The target was a Caulobacter toxin of the RelE/ParE family, part of a type II toxin-antitoxin system. Its binding site combined a short strand with a helical surface, where hydrophobic side chains lay among charged ones.

Target sequence: MPPRPEGGVSAAGGDPGKPGLKPVRLSKTATADIRSIGNDIAIDKPRAAEAFVEQIIQRCHSIADAPEGYGLRSAFGTGVRGVAIRPYVILYRVREKDILILGVRHGARRPTPFR

Starting minibinder, 84 residues: MLEFLYRVYDKIKEDDPELAKKFLKFIEKFKKKREEIKEKGEEPDEDEIFFDGMFNPPEKEKKAYTKIMFYYFREEDKYEAENR

Structure prediction before any mutation:
Amino acid sequence: MPPRPEGGVSAAGGDPGKPGLKPVRLSKTATADIRSIGNDIAIDKPRAAEAFVEQIIQRCHSIADAPEGYGLRSAFGTGVRGVAIRPYVILYRVREKDILILGVRHGARRPTPFR
Amino acid sequence: MLEFLYRVYDKIKEDDPELAKKFLKFIEKFKKKREEIKEKGEEPDEDEIFFDGMFNPPEKEKKAYTKIMFYYFREEDKYEAENR
């Protein structure tokens, strides 16, 4: 992810100084999911927990390279797409001006729709 | 939130003073962004400011910011347990 240029560049739509890739943003739910996943692993394996959180974040950012390149997961809501990071799935939606990470859910659990 | 960020900073400093210096610089940027939003007459969403910044680090600082975020998550669990 390139750094923002200094001086007057806005991330809100129509930003003339930005690269062509949409910014990736975490929802509050997604942040809480990542926290829970990392902290659960960290009870016994703190190094592994840190490494996995890093992998989740890297996978989230990779979505920008092909926002519509991953399959729809309609059980999670209209327009929701998923990218796997076993045993979890990162759930996201492509919006007009950004990519919103909606949550990170265990692949064996029953889907709960996002709004 | 600012008080909690300094609590996290103190924990990082115990283990990794150089990482703590990076987080301190981030806290100053967080404070600046918060004030910019207030000056526009808006109410800042501190969680949004913090995680947007942490999730979108300078290119060379990706691993450092992930480590800071991990410290934040662990400290947040402790704080919630203390205030149950």

The site comprised target strand residues Val24 to Leu26 and helical residues from Lys28 to His61. The binder's third helix placed Phe55 against target Leu26, Ile57 and their neighbours, with acidic residues facing target Arg25. Its fourth helix presented Thr66, Met69, Phe70 and Phe73 to the helical surface, followed by Glu76, Asp77 and Glu80, all paired with target Arg35.

All structures and effects described here were computed, not measured, by comparing predicted interfaces. Each mutant was made from, and judged against, the best design so far, termed the template.

The first mutant combined E61N and K62D, and predicted binding was essentially unchanged. Neither binder position, in a loop and the fourth helix respectively, had held a steady target contact. Asn61 merely grazed target His61 and Asp62 stayed clear, while binder Asp77 lost a hydrogen bond to target Asn39. The starting design remained the template.

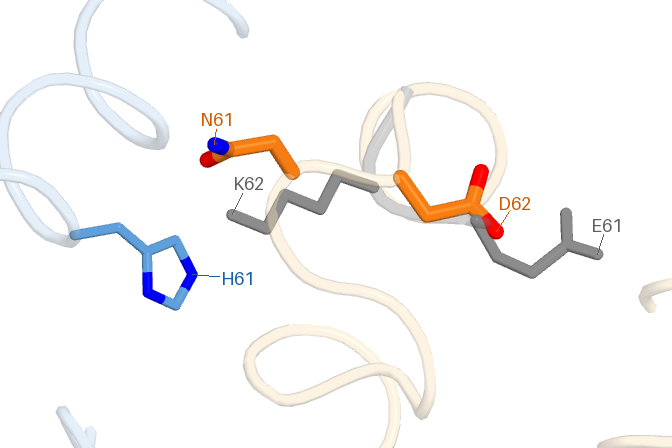
E61N and K62D near target His61, with the old binder overlaid on the new pose, old side chains gray, new ones orange and target residues blue. Dashes in these pictures mark polar contacts in a single prediction; only those that persist from model to model count as bonds in the text.

Pairing K62D with K63R greatly reduced predicted binding. In the fourth helix, Arg63 kept the lysine's packing against target Glu54 and added a salt bridge, while Asp62 made no steady contact. However, binder Phe73 lost its contacts with target Thr31, Ile34 and Asn39. The new charge pair may have come at the expense of packing further along the helix.

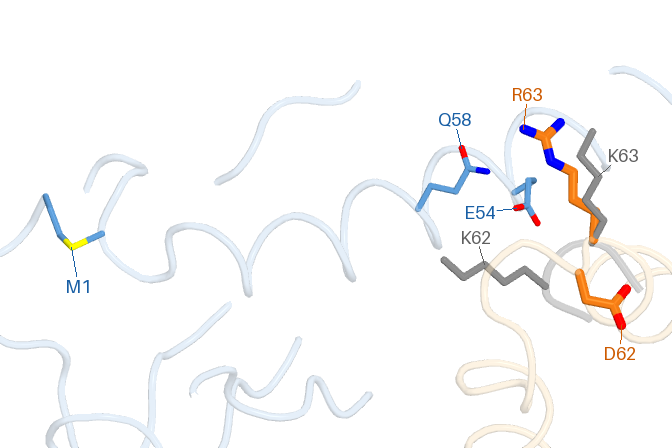
K63R and K62D, shown with target Glu54 and Gln58.

With K38I and R74A, predicted affinity decreased sharply. Binder position 38, in the second helix, was away from the interface in both forms, but shortening Arg74 in the fourth removed its packing on target Ala42. Binder Lys67, Met69 and Phe73 also lost contacts, although Thr66 and Phe70 gained some. The helix appeared less well seated, though neither replacement could be blamed individually.

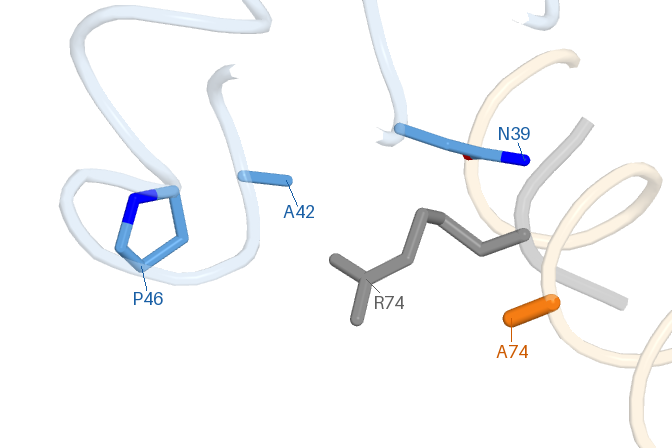
R74A beside target Asn39, Ala42 and Pro46.

M69Y alone was predicted to impair binding severely. Binder Met69 had rested against target Ile57, whereas the tyrosine mutant could not be placed on the target with confidence. A rigid, hydroxyl-bearing ring probably did not fit the space occupied by flexible methionine.

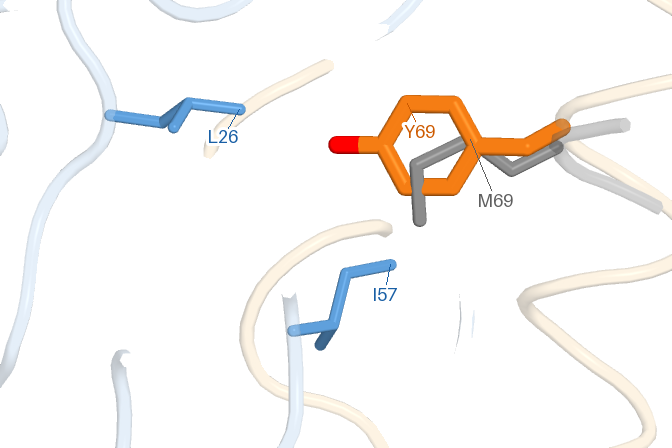
M69Y with target Leu26 and Ile57.

The combination of E61N and F70M improved predicted binding. Binder Phe70 had packed against target Ala49 and Glu50; Met70 lay against Gly38, Glu50 and Val53. Binder Thr66 also reached target Val53, although Phe73 lost Thr31, and Asn61 made no steady contact. Methionine may have followed the shallow surface beside the glycine better than a ring, but F70M was not tested alone. Both replacements entered the template.

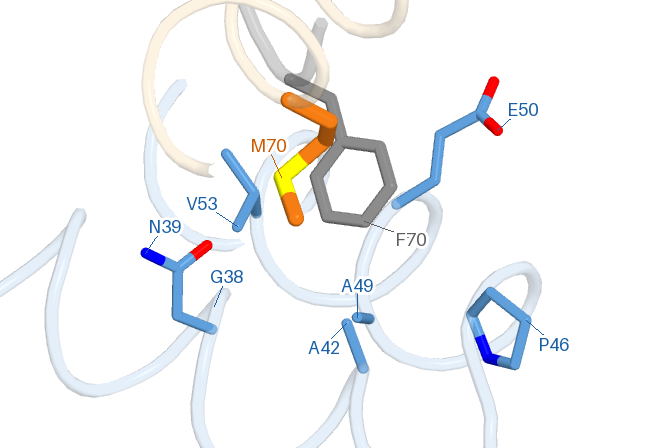
F70M among target Gly38, Ala49, Glu50 and Val53.

Predicted affinity was far lower with N56D and T66N, and no reliable pose emerged. Binder loop residue Asn56 had only brushed target His61, while Thr66 had packed against Glu50, Val53 and Glu54. Asparagine could have been too large or polar for that close approach of helices, although the new loop charge might also have contributed.

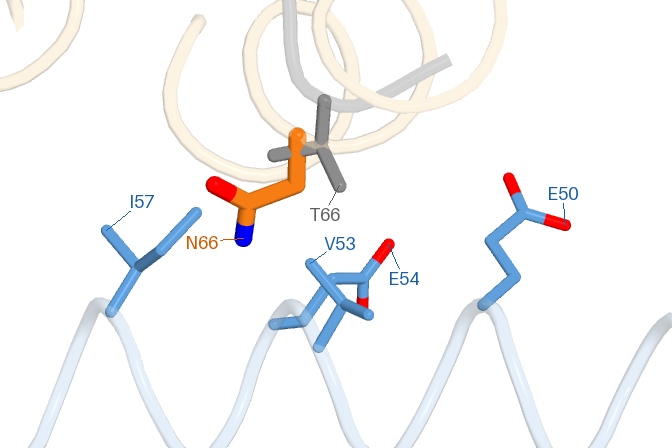
T66N facing target Glu50, Val53, Glu54 and Ile57.

Y65I, in the fourth helix, was predicted to be very harmful. Neither side chain touched the target steadily, and the only contact change was a new hydrogen bond from binder Asn56 to the backbone of target Val24. The contacts therefore did not explain the result; the tyrosine may have supported the binder's own fold.

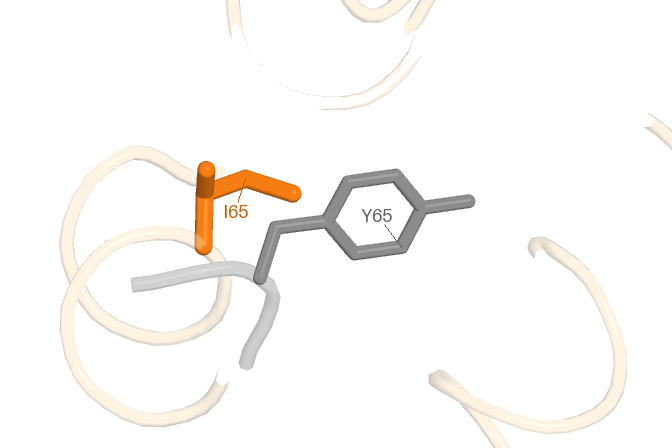
Y65I, with no target residue close enough to be drawn.

Introducing D45L and D77I caused a large decrease in predicted affinity. Leu45, in a binder loop, gave up the salt bridge to target Lys28. Ile77 packed on target Asn39 and Ala42, but forfeited the aspartate's salt bridge to Arg35 and hydrogen bond to Asn39. The pose shifted, and the bridge from binder Glu48 to target Arg25 also broke. Nonpolar packing seemed a poor substitute for these polar links.

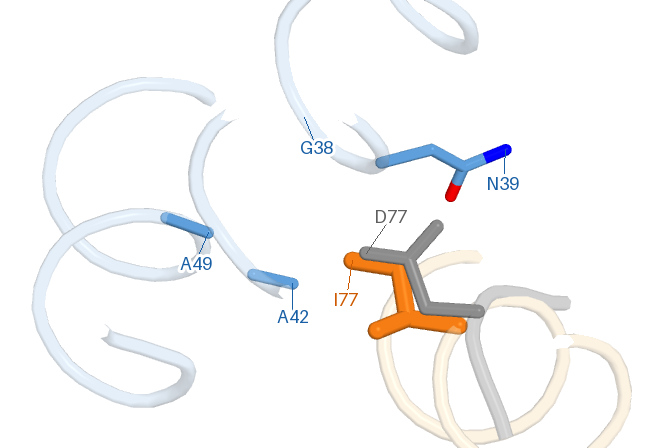
D77I near target Asn39 and Ala42, with the old binder overlaid on the new pose.

F55L together with N56Q was predicted to be harmless. Binder Leu55 kept the packing on target Leu26 and Ile57 and the backbone hydrogen bond to His61, adding Arg25 but losing packing on Val24, Cys60 and His61. Binder Gln56 reached target Pro16, and Asp47 paired with Lys28. A smaller hydrophobic residue appeared adequate in this setting, but the template was retained.

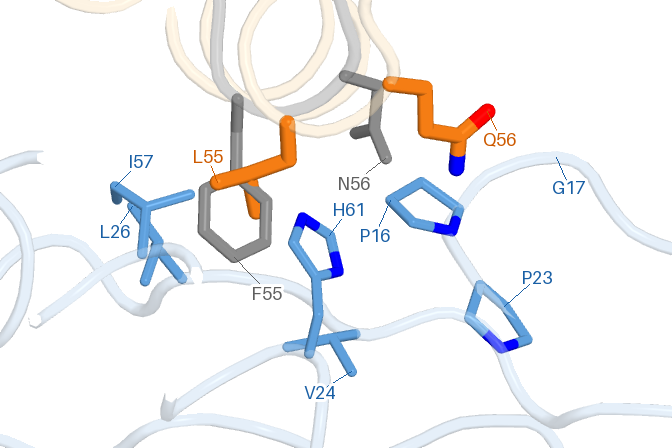
F55L and N56Q with target Pro16, Val24, Leu26, Ile57 and His61.

On its own, K62D left predicted binding about the same. Binder Lys62 had only skimmed target Glu54, and the aspartate made no steady contact. Tolerance of this charge reversal pointed to K63R as the likelier cause of the earlier loss, albeit in a different template.

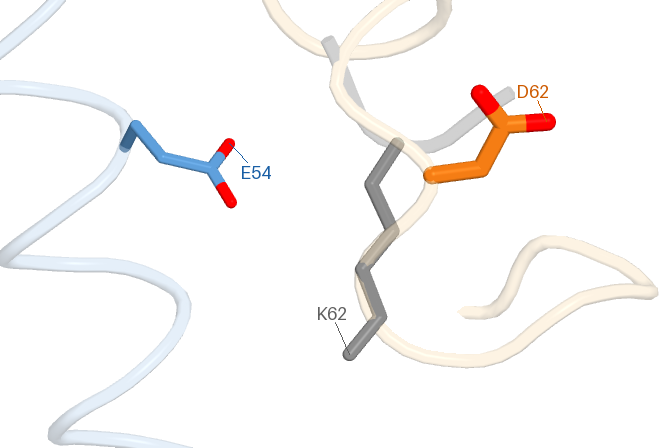
K62D near target Glu54.

Predicted binding was reduced by E80N. Near the end of the fourth helix, the shorter, neutral side chain lost the salt bridge to target Arg35, and binder Phe73 lost its packing on Ile34 and backbone hydrogen bond to Asn39. The acid probably helped hold this end of the helix against the target.

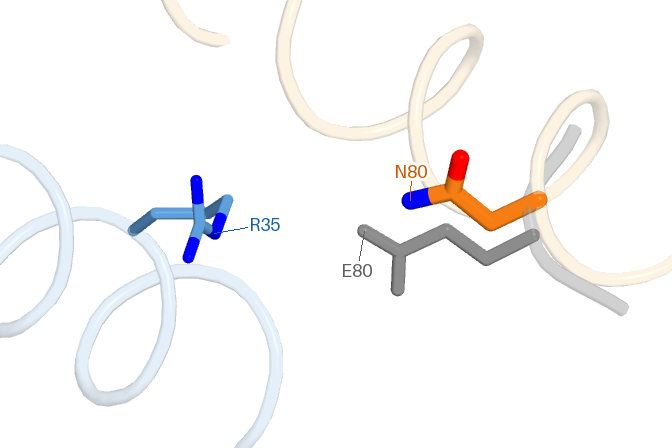
E80N opposite target Arg35.

The F73Q and E80K mutant had much lower predicted affinity and no dependable pose. Binder Phe73 had packed on target Ile34 and Arg35, and Glu80 had paired with the same arginine. Replacing the ring with a polar amide and facing arginine with another positive charge were both plausible causes, which this mutant could not separate.

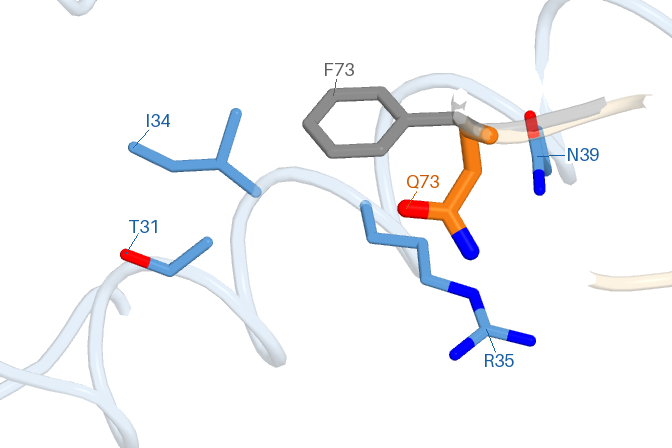
F73Q near target Thr31, Ile34, Arg35 and Asn39, with the mutant overlaid on the template's pose.

Predicted affinity increased with E3D and E76Q. Binder position 3, in the first helix, had no steady target contact before or after. Gln76 still packed against target Arg35 but no longer formed a salt bridge. With binder Asp77 and Glu80 nearby, another acid may have been superfluous, although the contacts showed no clear source for the gain and neither replacement was isolated. This mutant became the template.

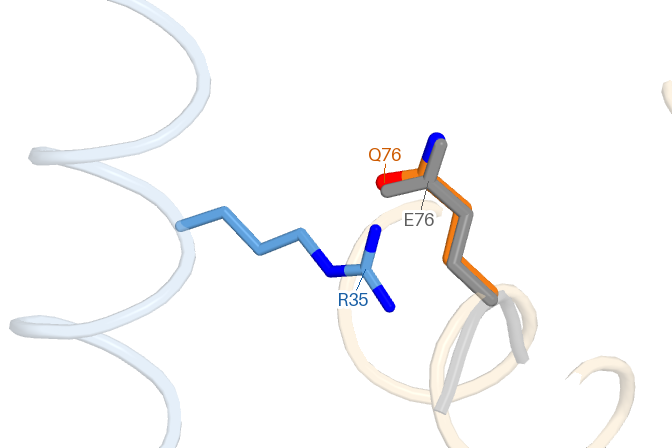
E76Q beside target Arg35.

Combining F55M and Q76L made no appreciable difference to predicted binding. Binder Met55 covered less of the target than phenylalanine, but retained Leu26, Ile57 and the backbone bond to His61. Leu76 packed on target Arg35 as glutamine had, presumably along its aliphatic stem, and binder Asp47 gained a bridge to Lys28. Neither replacement was kept.

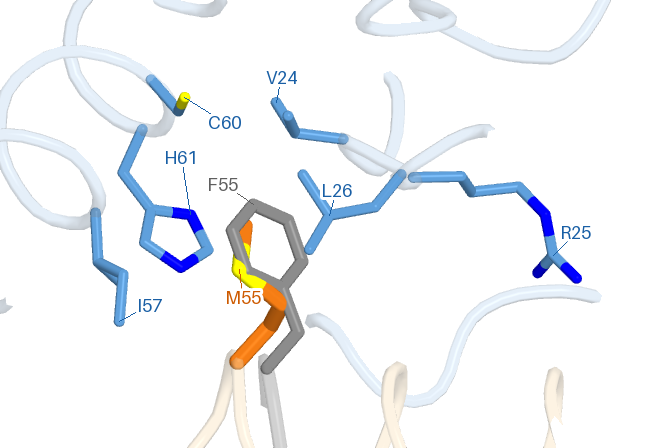
F55M with target Val24, Arg25, Leu26, Ile57, Cys60 and His61.

F73W was predicted to impair binding. Binder Trp73 retained the packing on target Ile34 and Arg35 and extended to Val53, but lost the backbone hydrogen bond to Asn39, while Met69 parted from target Ile57. The larger ring may have propped the helix away from its other contacts.

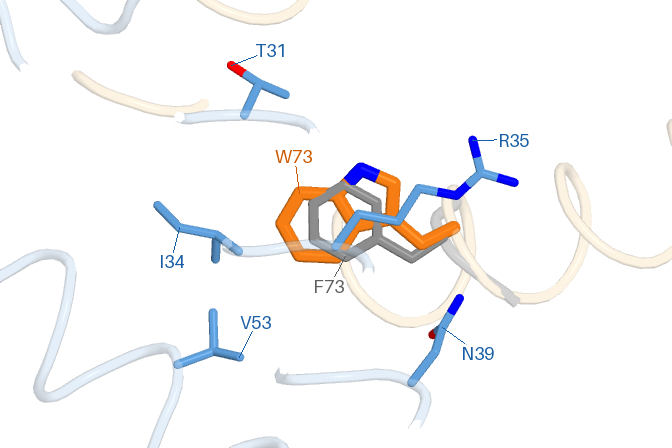
F73W among target Ile34, Arg35, Asn39 and Val53.

When F55M was combined with E80D, predicted affinity held steady. Binder Met55 again contacted target Leu26, Ile57 and His61, and Asp80 preserved the salt bridge to Arg35. Binder Glu48 added packing on target Arg25, and Gln76 a backbone hydrogen bond to Arg35. Set beside E80N, this suggested that charge mattered more than length at position 80. The template did not change.

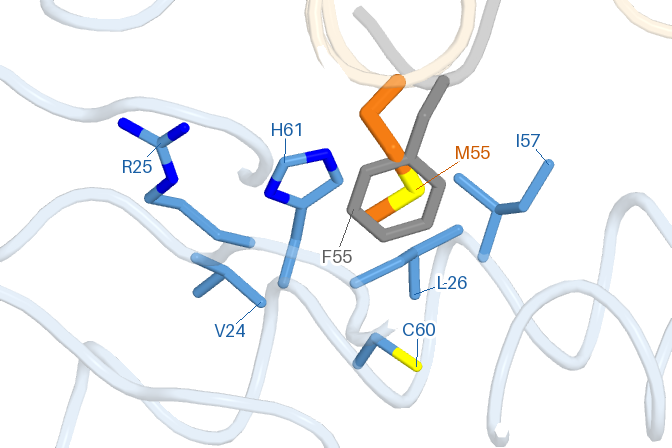
F55M surrounded by target Val24, Arg25, Leu26, Ile57, Cys60 and His61.

P17E and E48D together also left predicted binding unchanged. Binder position 17, in the second helix, stayed outside the interface. In the third helix, shortening Glu48 exchanged its salt bridge to target Arg25 for one to Lys28, apparently an even trade, and the mutant was not adopted.

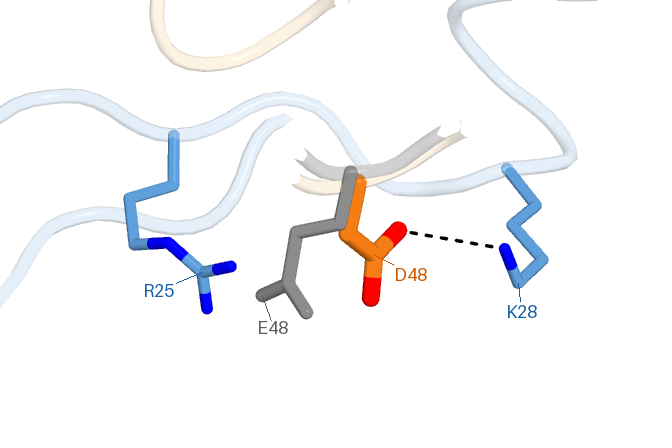
E48D with target Arg25 and Lys28.

T66A was predicted to be helpful. Like threonine, binder Ala66 packed on target Val53 and Glu54, but the pose shifted. Binder Phe55 reached target Ile34, and Asp52 gained packing on Arg25 and a hydrogen bond to the Leu26 backbone. In exchange, Phe55 lost its bond to target His61 and Met69 left Ile57. The small, helix-favoring alanine probably allowed the binder to settle into a better fit, and it was carried forward.

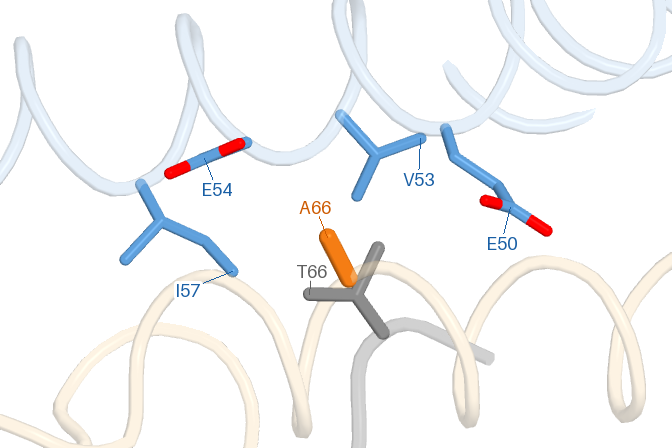
T66A facing target Glu50, Val53, Glu54 and Ile57.

With D47E and Q76L, predicted affinity was about level with the template's. Binder Glu47, in the third helix, maintained the aspartate's salt bridge to target Lys28, and Leu76 maintained the packing on Arg35. Each replacement seemed to preserve its position's role, and neither was retained.

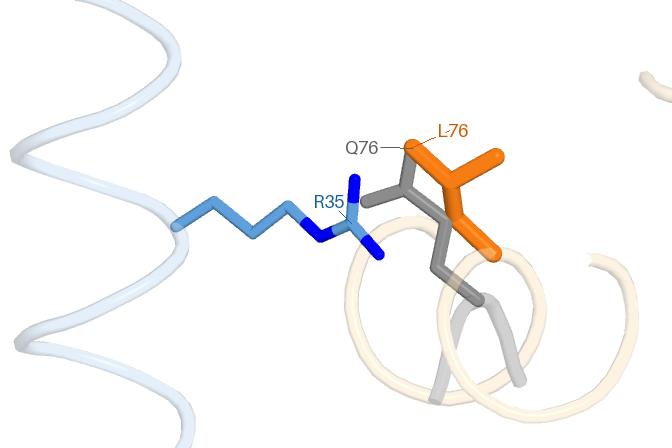
Q76L against target Arg35.

The best design was therefore the T66A template, which also carried E3D, E61N, F70M and E76Q. Its interface was modelled with confidence, and its predicted binding was greatly improved over that of the starting design.

Final sequence: MLDFLYRVYDKIKEDDPELAKKFLKFIEKFKKKREEIKEKGEEPDEDEIFFDGMFNPPEKNKKAYAKIMMYYFREQDKYEAENR

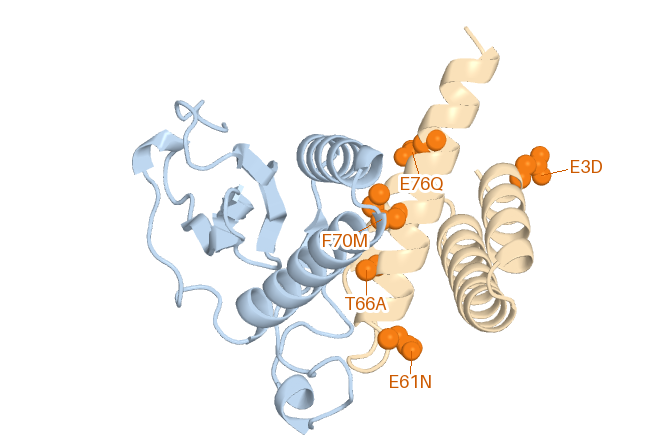
The final complex, with the target pale blue, the binder pale orange and side chains differing from the start shown as orange spheres.

Overall, the predictions favored a closely fitted hydrophobic centre with acidic residues at either end. Binder position 55 suited phenylalanine, though leucine and methionine were tolerated against target Leu26 and Ile57. Around target Val53, the preferred arrangement was a small alanine at binder position 66 and flexible methionines at 69 and 70, the last adopted only alongside another replacement. Phenylalanine at 73 best matched target Ile34 and Arg35. At the edges, the favored design set acids at 47, 48 and 52 against target Lys28 and Arg25, and at 77 and 80 against Arg35, while neutral glutamine or leucine sufficed at 76.

The predictions disfavored larger rings at binder positions 69 and 73, loss of the charge at 80, and replacement of Tyr65 by isoleucine despite its lack of target contact. Paired replacements also counselled caution over arginine at 63, asparagine at 66, glutamine at 73, alanine at 74, and hydrophobic residues in place of Asp45 and Asp77. For this target, they favored preserving the fit of the whole helical face over adding any single contact.